# Designing a minibinder against a CENP-V/GFA domain protein

A tryptophan set in a leucine-rich helix is the landmark of this site, with phenylalanines, arginines and an aspartate nearby. The target is a CENP-V/GFA domain-containing protein from Alphaproteobacteria, possibly just one domain of it.

Target sequence: MTGRCLCGGVTVRLSMPTDEVGVCHCRLCRRWGGGPWMAVQVPGSEITGETLVVYRSSSFAERGFCGRCGSHVFHRPRQGPELAISTGLLENPDFRIAREIFDDARPPFYRFEADSVKRSGLSMALEWLPKLIGRRLGLR

Starting binder, 82 residues: DEIIKRILKQTIKNMIIIIETAKEFVKMMKEMYVGVDGKNEWDKKKYDEVKDGLYLIAITQIIISFKKQIKITIKKLKNHLQ

In silico complex, binder last:
């Protein structure tokens, strides 16, 4: 599965197909893109193009966008291995919203109709913190 | 006696890593709820819920790490005595 930014200067290639879209409602995503972040995550995704700009958006994450056309391309948490690639760069008629995270940070003026698994920010932290601690201690 | 000292040193190192990691997560959660510029008001109720939940996990991980360190040490002692 391949995709490109609006101007074609940045290309993405997914190592495997996926239909599952994740949505993040956190304040950082909404400030960056003007709305919730809708993306797919697959291991081994590749991003190429000379116009790609990488921005460290917080102490814990990087965001990539095309410097020519402004298209938002990826979000990568510094603590996780996988890139989240914007669905807007891809065409898949079978995409469905499967998960919404930071749903408790979603402002009340919008709501998706999709039947999805919704998780609060705290719920995500309860899952991730033990895993990160285990990696940093060298235990598995 | 030397074994006890090594266990204590490792336990202290693990506690520091766990506590520092939990502090990083509280900061990350603040950024994701209110942003990085620091001018947005932090919902005190939401902050307290997140902070308390994350520190409870940190305490649990400290206990788990200590129990694992003891088990590893006991297993090494059994192998040595055979």
């Amino acid at each position: 599965m391949t995709g490109r930014c609006l101007c074609g200067g940045v290309t993405v290639r997914l190592s495997m197909p996926t239909d599952e879209v994740g949505v993040c409602h956190c304040r950082l995503c909404r400030r960056w893109g003007g709305g919730p972040w809708m993306a797919v995550q697959v291991p081994g995704s590749e991003i190429t193009g000379e116009t790609l700009v990488v921005y460290r958006s917080s102490s814990f994450a990087e965001r990539g966008f095309c410097g020519r056309c402004g298209s938002h391309v990826f979000h990568r948490p510094r603590q996780g291995p996988e890139l989240a690639i914007s669905t807007g760069l891809l065409e898949n008629p079978d995409f469905r919203i499967a998960r919404e995270i930071f749903d408790d940070a979603r402002p009340p003026f919008y709501r998706f109709e999709a039947d999805s698994v919704k998780r609060s920010g705290l719920s995500m932290a309860l899952e991730w913190l033990p895993k990160l601690i285990g990696r940093r201690l060298g235990l598995r | 006696d030397e074994i006890i000292k090594r266990i204590l040193k490792q336990t202290i190192k693990n506690m520091i890593i766990i506590i520092e990691t939990a502090k990083e997560f509280v900061k990350m959660m603040k950024e994701m709820y209110v942003g990085v510029d620091g001018k947005n008001e932090w919902d005190k109720k939401k902050y307290d819920e997140v902070k308390d939940g994350l520190y409870l996990i940190a305490i649990t991980q400290i206990i788990i790490s200590f129990k694992k360190q003891i088990k590893i040490t006991i297993k090494k002692l059994k192998n040595h005595l055979q």

Every structure and outcome here comes from computation, and none from measurement.

In the starting model, binder helix 1 runs from target L137 past W128 and F60 to F102 and D104, while helix 2 lies against target A125, L126, L129 and P130. Each round edits the template, meaning the best binder so far, and is compared with it.

## 1. V34→R, V36→A, Q61→M

Introducing these edits is predicted to leave binding intact. In helix 2, methionine rests against target P130 and I133 just as glutamine does, and binder positions 34 and 36 are marginal to the interface either way. The template stays.

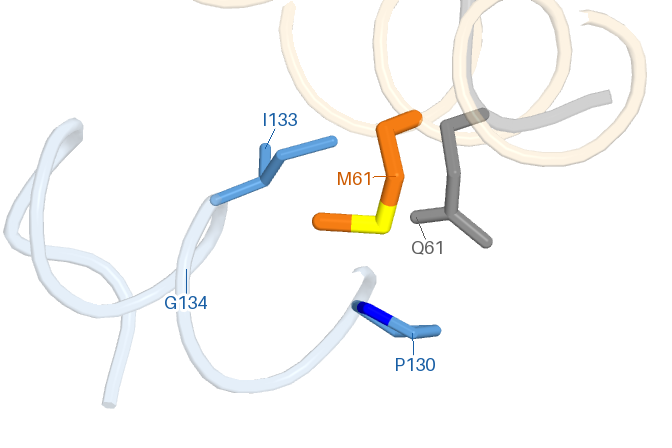
Q61→M beside target P130 and I133, with the old side chain gray, the new one orange and target residues blue. Each close-up shows one of several predicted models, with close polar atoms joined by dashes; the text follows the consensus of the predictions, so the two can differ.

## 2. E24→W, V34→K, N40→Q

With this set, predicted binding gets worse. In helix 1, tryptophan reaches target Q79 and L132 but gives up the salt bridge from E24 to target R136. That loss may outweigh the new hydrogen bond between binder Q40 and target R27. Nothing is kept.

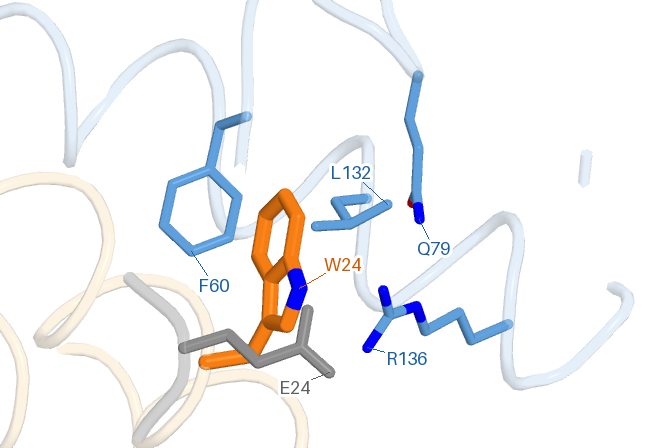
E24→W among target F60, Q79, L132 and R136.

## 3. F25→M, Y33→W

The computed effect of this helix 1 pair is neutral. Methionine still covers target W128 and L129, though not L132. Tryptophan stays against target D104 and G121 without the tyrosine's hydrogen bonds, suggesting those bonds are dispensable here. The template is unchanged.

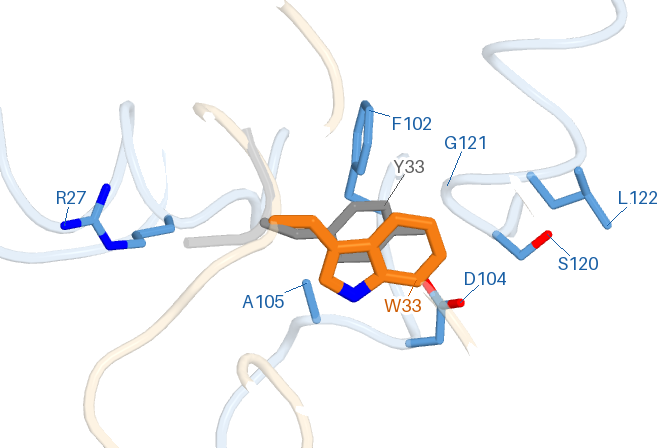
Y33→W near target F102, D104, A105 and G121.

## 4. N14→W, D37→L

The thing to know about this pair is that it greatly weakens the predicted interaction. The model cannot place the binder reliably, so new contacts are unknown. Leucine cannot reproduce the loop's salt bridge to target R31, and tryptophan might crowd target L137. Both edits are dropped.

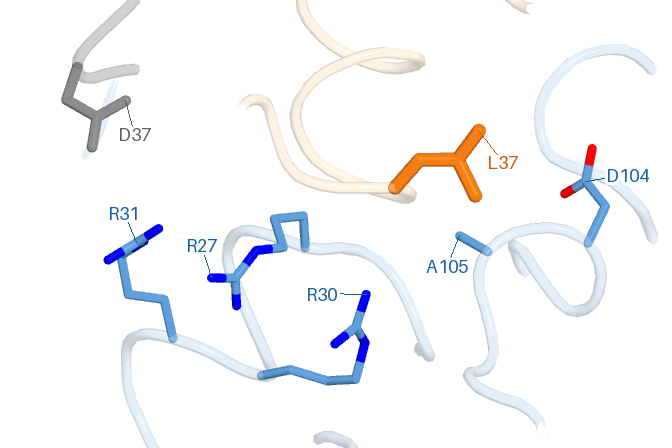
D37→L laid onto the template's pose, near target R27, R30 and R31.

## 5. M29→I, M32→Q, E49→D

Making these edits is expected to leave binding about level. Binder I29 only grazes target F102 and A125, while Q32 preserves the packing on target C26 and F102 and the backbone hydrogen bond to R27. Glutamine's unbranched shape may let it stand in for methionine. The template holds.

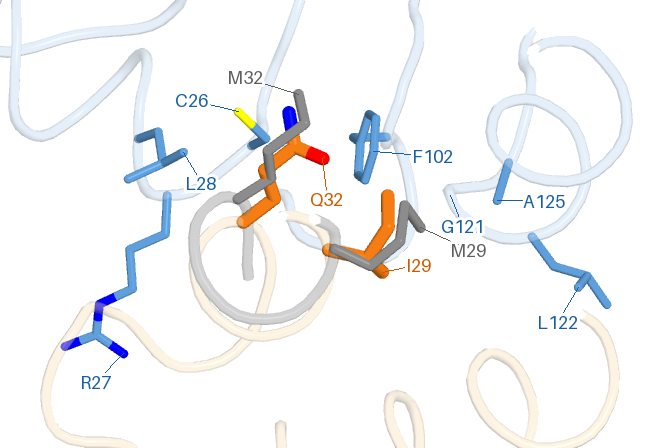
M32→Q and M29→I beside target C26, R27, F102 and A125.

## 6. I18→M, M32→W, Y33→S

When it comes to this trio, modelled binding stays where it was. Serine gives up the tyrosine's hydrogen bonds and most of its packing, and binder M18 loses target I133. Binder W32 adds target L28 and W128, so gains may offset losses. None carries forward.

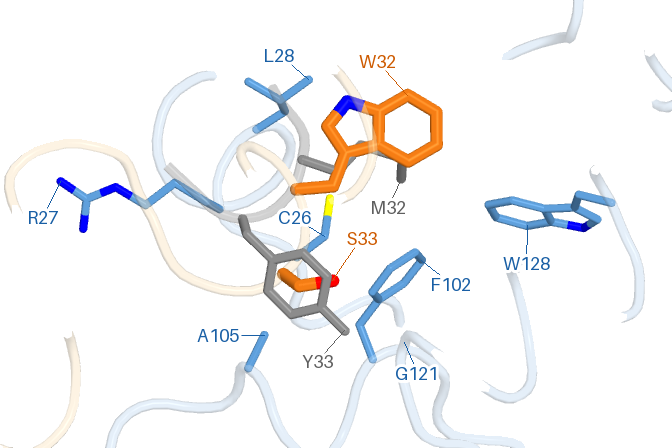
M32→W and Y33→S among target C26, L28, F102 and W128.

## 7. M29→N, Q61→F

The predicted effect of these edits is detrimental. Phenylalanine keeps the same target partners, P130 and I133, but asparagine hardly reaches the patch around target F102 and A125. A short polar group probably suits that greasy spot poorly. The template stays.

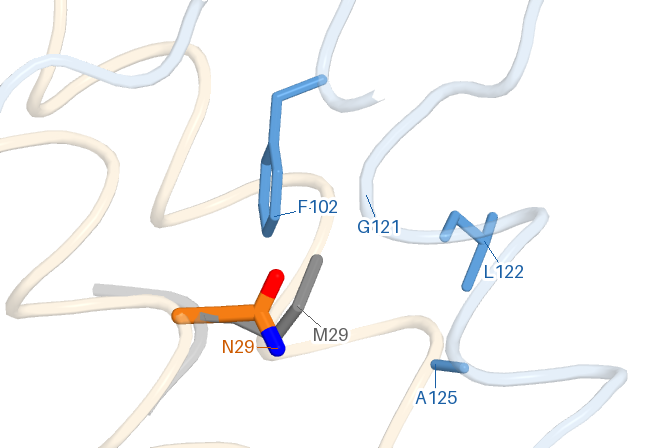
M29→N facing target F102, G121 and A125.

## 8. D37→W, L54→Y, Q61→V

This combination strengthens the modelled interaction. From helix 2, tyrosine hydrogen-bonds to the backbone of target G121 and L122, and valine settles on target L129 and P130. In the loop, tryptophan trades the salt bridge with target R31 for packing. No single edit can take the credit, and all three enter the template.

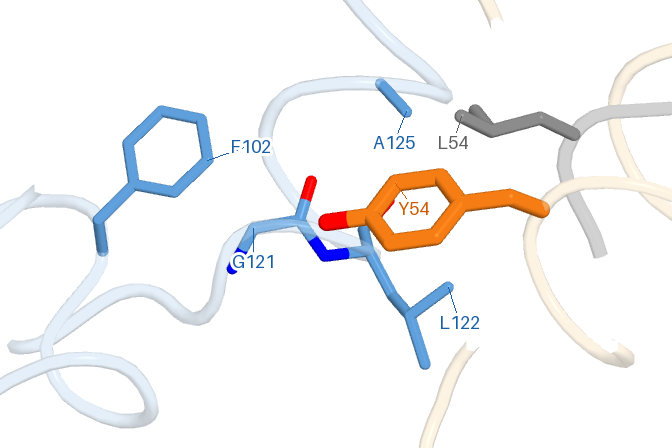
L54→Y near target G121, L122 and A125, with the old binder laid onto the new pose.

## 9. T21→V, Y54→I

Introducing this pair is predicted to lower binding sharply. No dependable pose emerges, but both edits remove a hydroxyl: binder T21 hydrogen-bonds to target R136 in the template, and Y54 to the target backbone. Isoleucine's branched shape could also matter. Neither is kept.

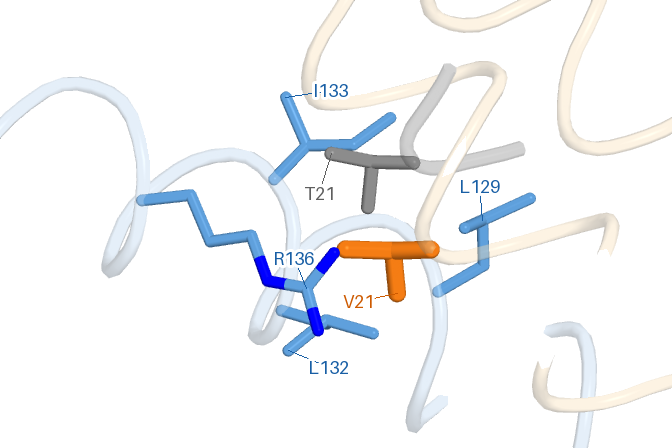
T21→V laid onto the template's pose, beside target L132, I133 and R136.

## 10. N14→L, M32→Y, D43→Q

Here, computed binding gets much worse. Leucine still meets target L137, and tyrosine keeps the methionine's contacts except target L28. Glutamine removes the salt bridge from helix 2 to target R27, a plausible cause that this round does not isolate. The template is unchanged.

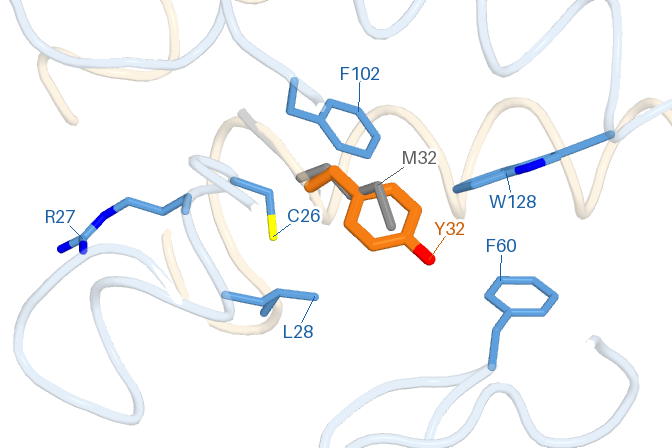
M32→Y among target C26, R27, L28, F102 and W128.

## 11. V34→T, G53→F

The effect of this pair on predicted binding is unfavorable. Threonine remains peripheral, and phenylalanine gains packing on target L122. Meanwhile, binder W42 leaves target P107 and P108, and binder I57 leaves target A125, so the added bulk may displace helix 2. Both edits are discarded.

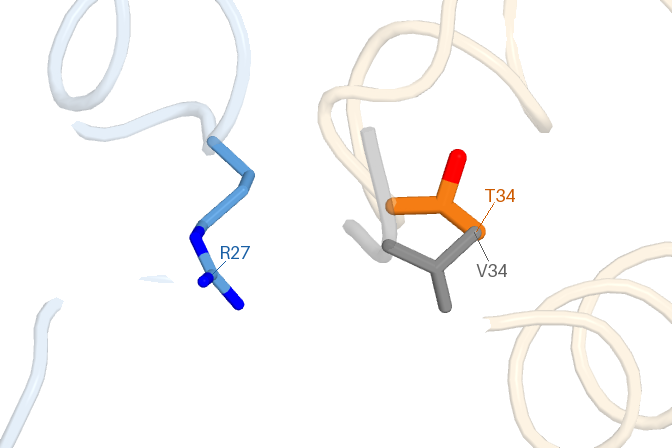
V34→T next to target R27.

## 12. I17→T, W37→D

Together, these edits strengthen the predicted interaction. Threonine in helix 1 touches target L137 as isoleucine does, and the restored loop aspartate has no lasting partner in this model. The contacts don't explain the gain. Both edits join the template.

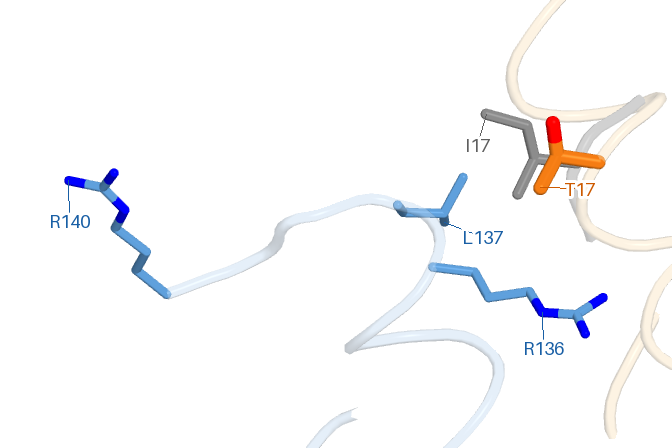
I17→T near target R136, L137 and R140.

## 13. T21→E, M29→S, Y33→F

Making these helix 1 edits is expected to cut binding heavily. Binder E21 forms a salt bridge with target R136 while binder E24 loses its own, as though they compete. Serine abandons target F102 and W128, and phenylalanine cannot hydrogen-bond to target D104. The template holds.

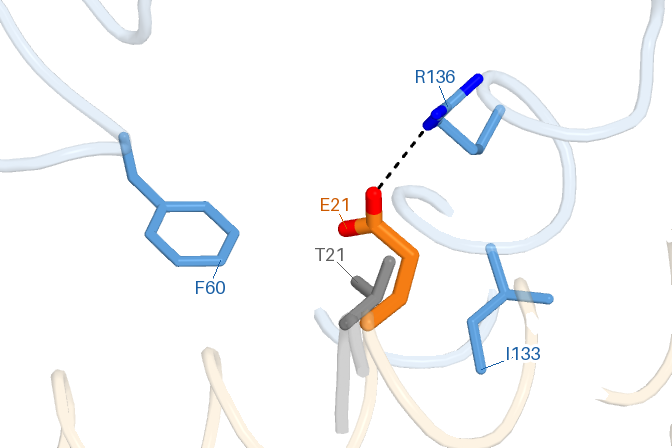
T21→E beside target F60, I133 and R136.

## 14. M32→V, Y33→E

With this pair, modelled binding gets far worse. Glutamate replaces a well-packed ring with a negative charge near target D104, which probably repels it. Binder position 32 also loses target W128 and its backbone hydrogen bond to target R27. Neither edit survives.

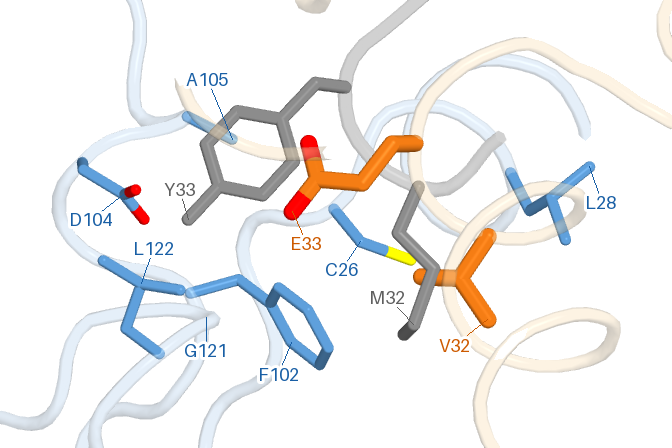
M32→V and Y33→E near target C26, L28, F102 and D104.

## 15. N14→I, M29→V, G35→Y

The computed effect of this set is detrimental. Isoleucine keeps target L137, and the loop tyrosine gains target R31. Valine, however, loses the methionine's hold on target F102 and W128, suggesting that position 29 needs more reach. The template stays.

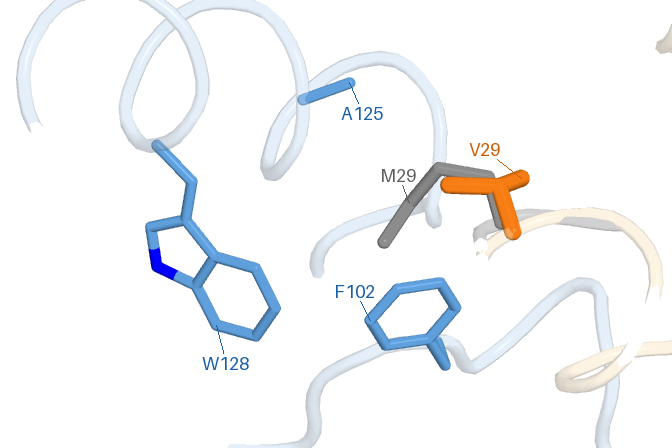
M29→V facing target F102, A125 and W128.

## 16. G53→N, Y54→V, V61→I

These helix 2 edits weaken the modelled interaction severely. Binder V54 loses the hydrogen bonds to the target backbone and merely brushes target A125 and L129. New packing from asparagine on target L122 and isoleucine on target I133 apparently cannot compensate. Nothing carries forward.

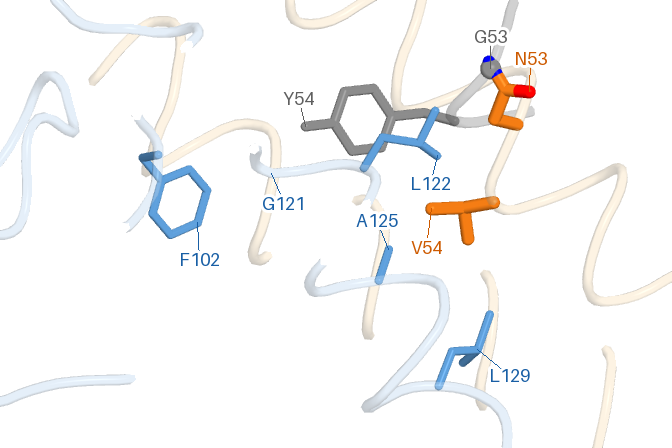
Y54→V and G53→N near target G121, L122, A125 and L129.

## 17. I19→V, E31→K, Y54→L

Introducing this trio is predicted to raise binding. Binder V19 is off the interface, and K31 leans on target L28 as glutamate does. Leucine gives up the tyrosine's hydrogen bonds, but binder Y33 regains its own to target G121. Branching at position 54 may therefore explain rounds 9 and 16 better than its missing hydroxyl does. All three edits enter the template.

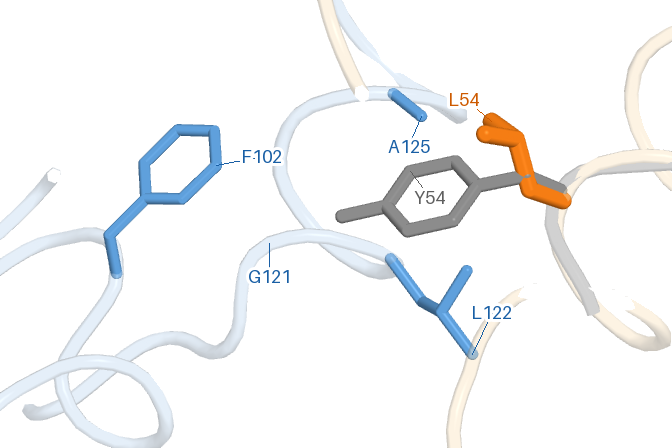
Y54→L beside target G121, L122 and A125.

## 18. F25→V, I57→V

When it comes to this pair, predicted binding gets much worse. Binder F25 spans target F60, A125, W128, L129 and L132, whereas valine reaches only W128 and L129. Binder position 57 exchanges target L122, A125 and L126 for L129. The smaller side chains probably leave the hydrophobic center underfilled, and neither is kept.

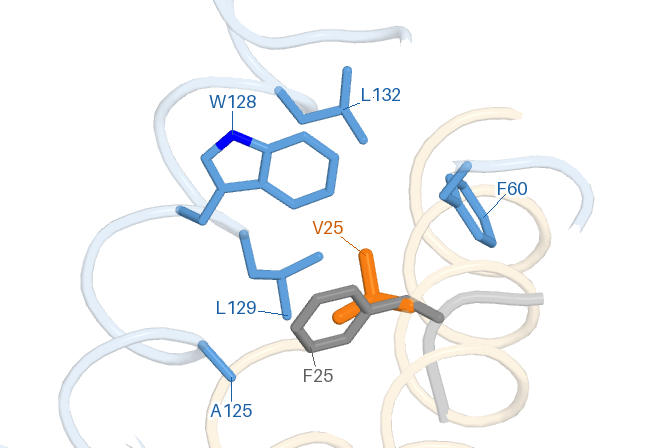
F25→V among target F60, A125, W128, L129 and L132.

## The best design and what the target favors

The round 17 template ranks highest, far above the start, with a confidently predicted interface. Its net edits are I17→T, I19→V, E31→K and Q61→V.

Final sequence: DEIIKRILKQTIKNMITIVETAKEFVKMMKKMYVGVDGKNEWDKKKYDEVKDGLYLIAITVIIISFKKQIKITIKKLKNHLQ

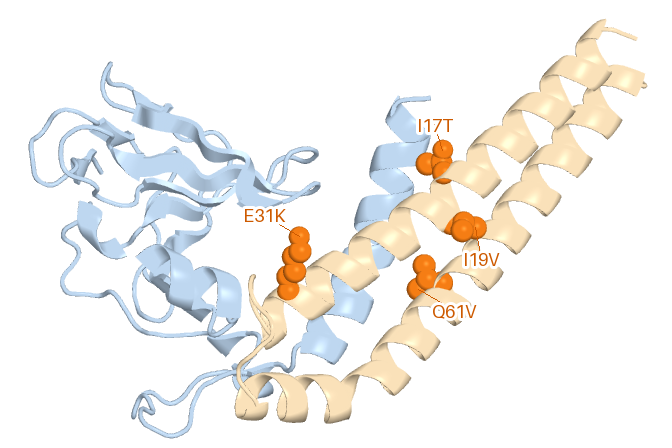
The final complex, with the target pale blue, the binder pale orange and side chains that differ from the start as orange spheres.

Every round combines edits, so preferences at single positions are inferences. The predictions favor a well-filled hydrophobic center, with binder F25 against target W128, M29 against target F102, and I57 and V61 along the target helix from L122 to P130. Methionine at 25 and isoleucine at 29 appear tolerable. Binder position 32 accepts methionine, glutamine or tryptophan, each keeping the backbone bond to target R27, although tyrosine keeps it too in a much poorer variant. Position 54 does best with leucine or tyrosine.

Around that center, the models favor complementary polar groups: binder T21 and E24 at target R136, binder D43 at target R27, and binder Y33 at target D104, though tryptophan and serine at 33 also occur in neutral rounds.

The predictions argue against an acid at binder position 33, valine at 25 or 32, small or polar residues at 29, β-branched residues at 54, and removing the acids at 24 or 43. Hydrophobic replacements for N14 and larger residues in place of G53 also appear only in variants predicted to bind less well.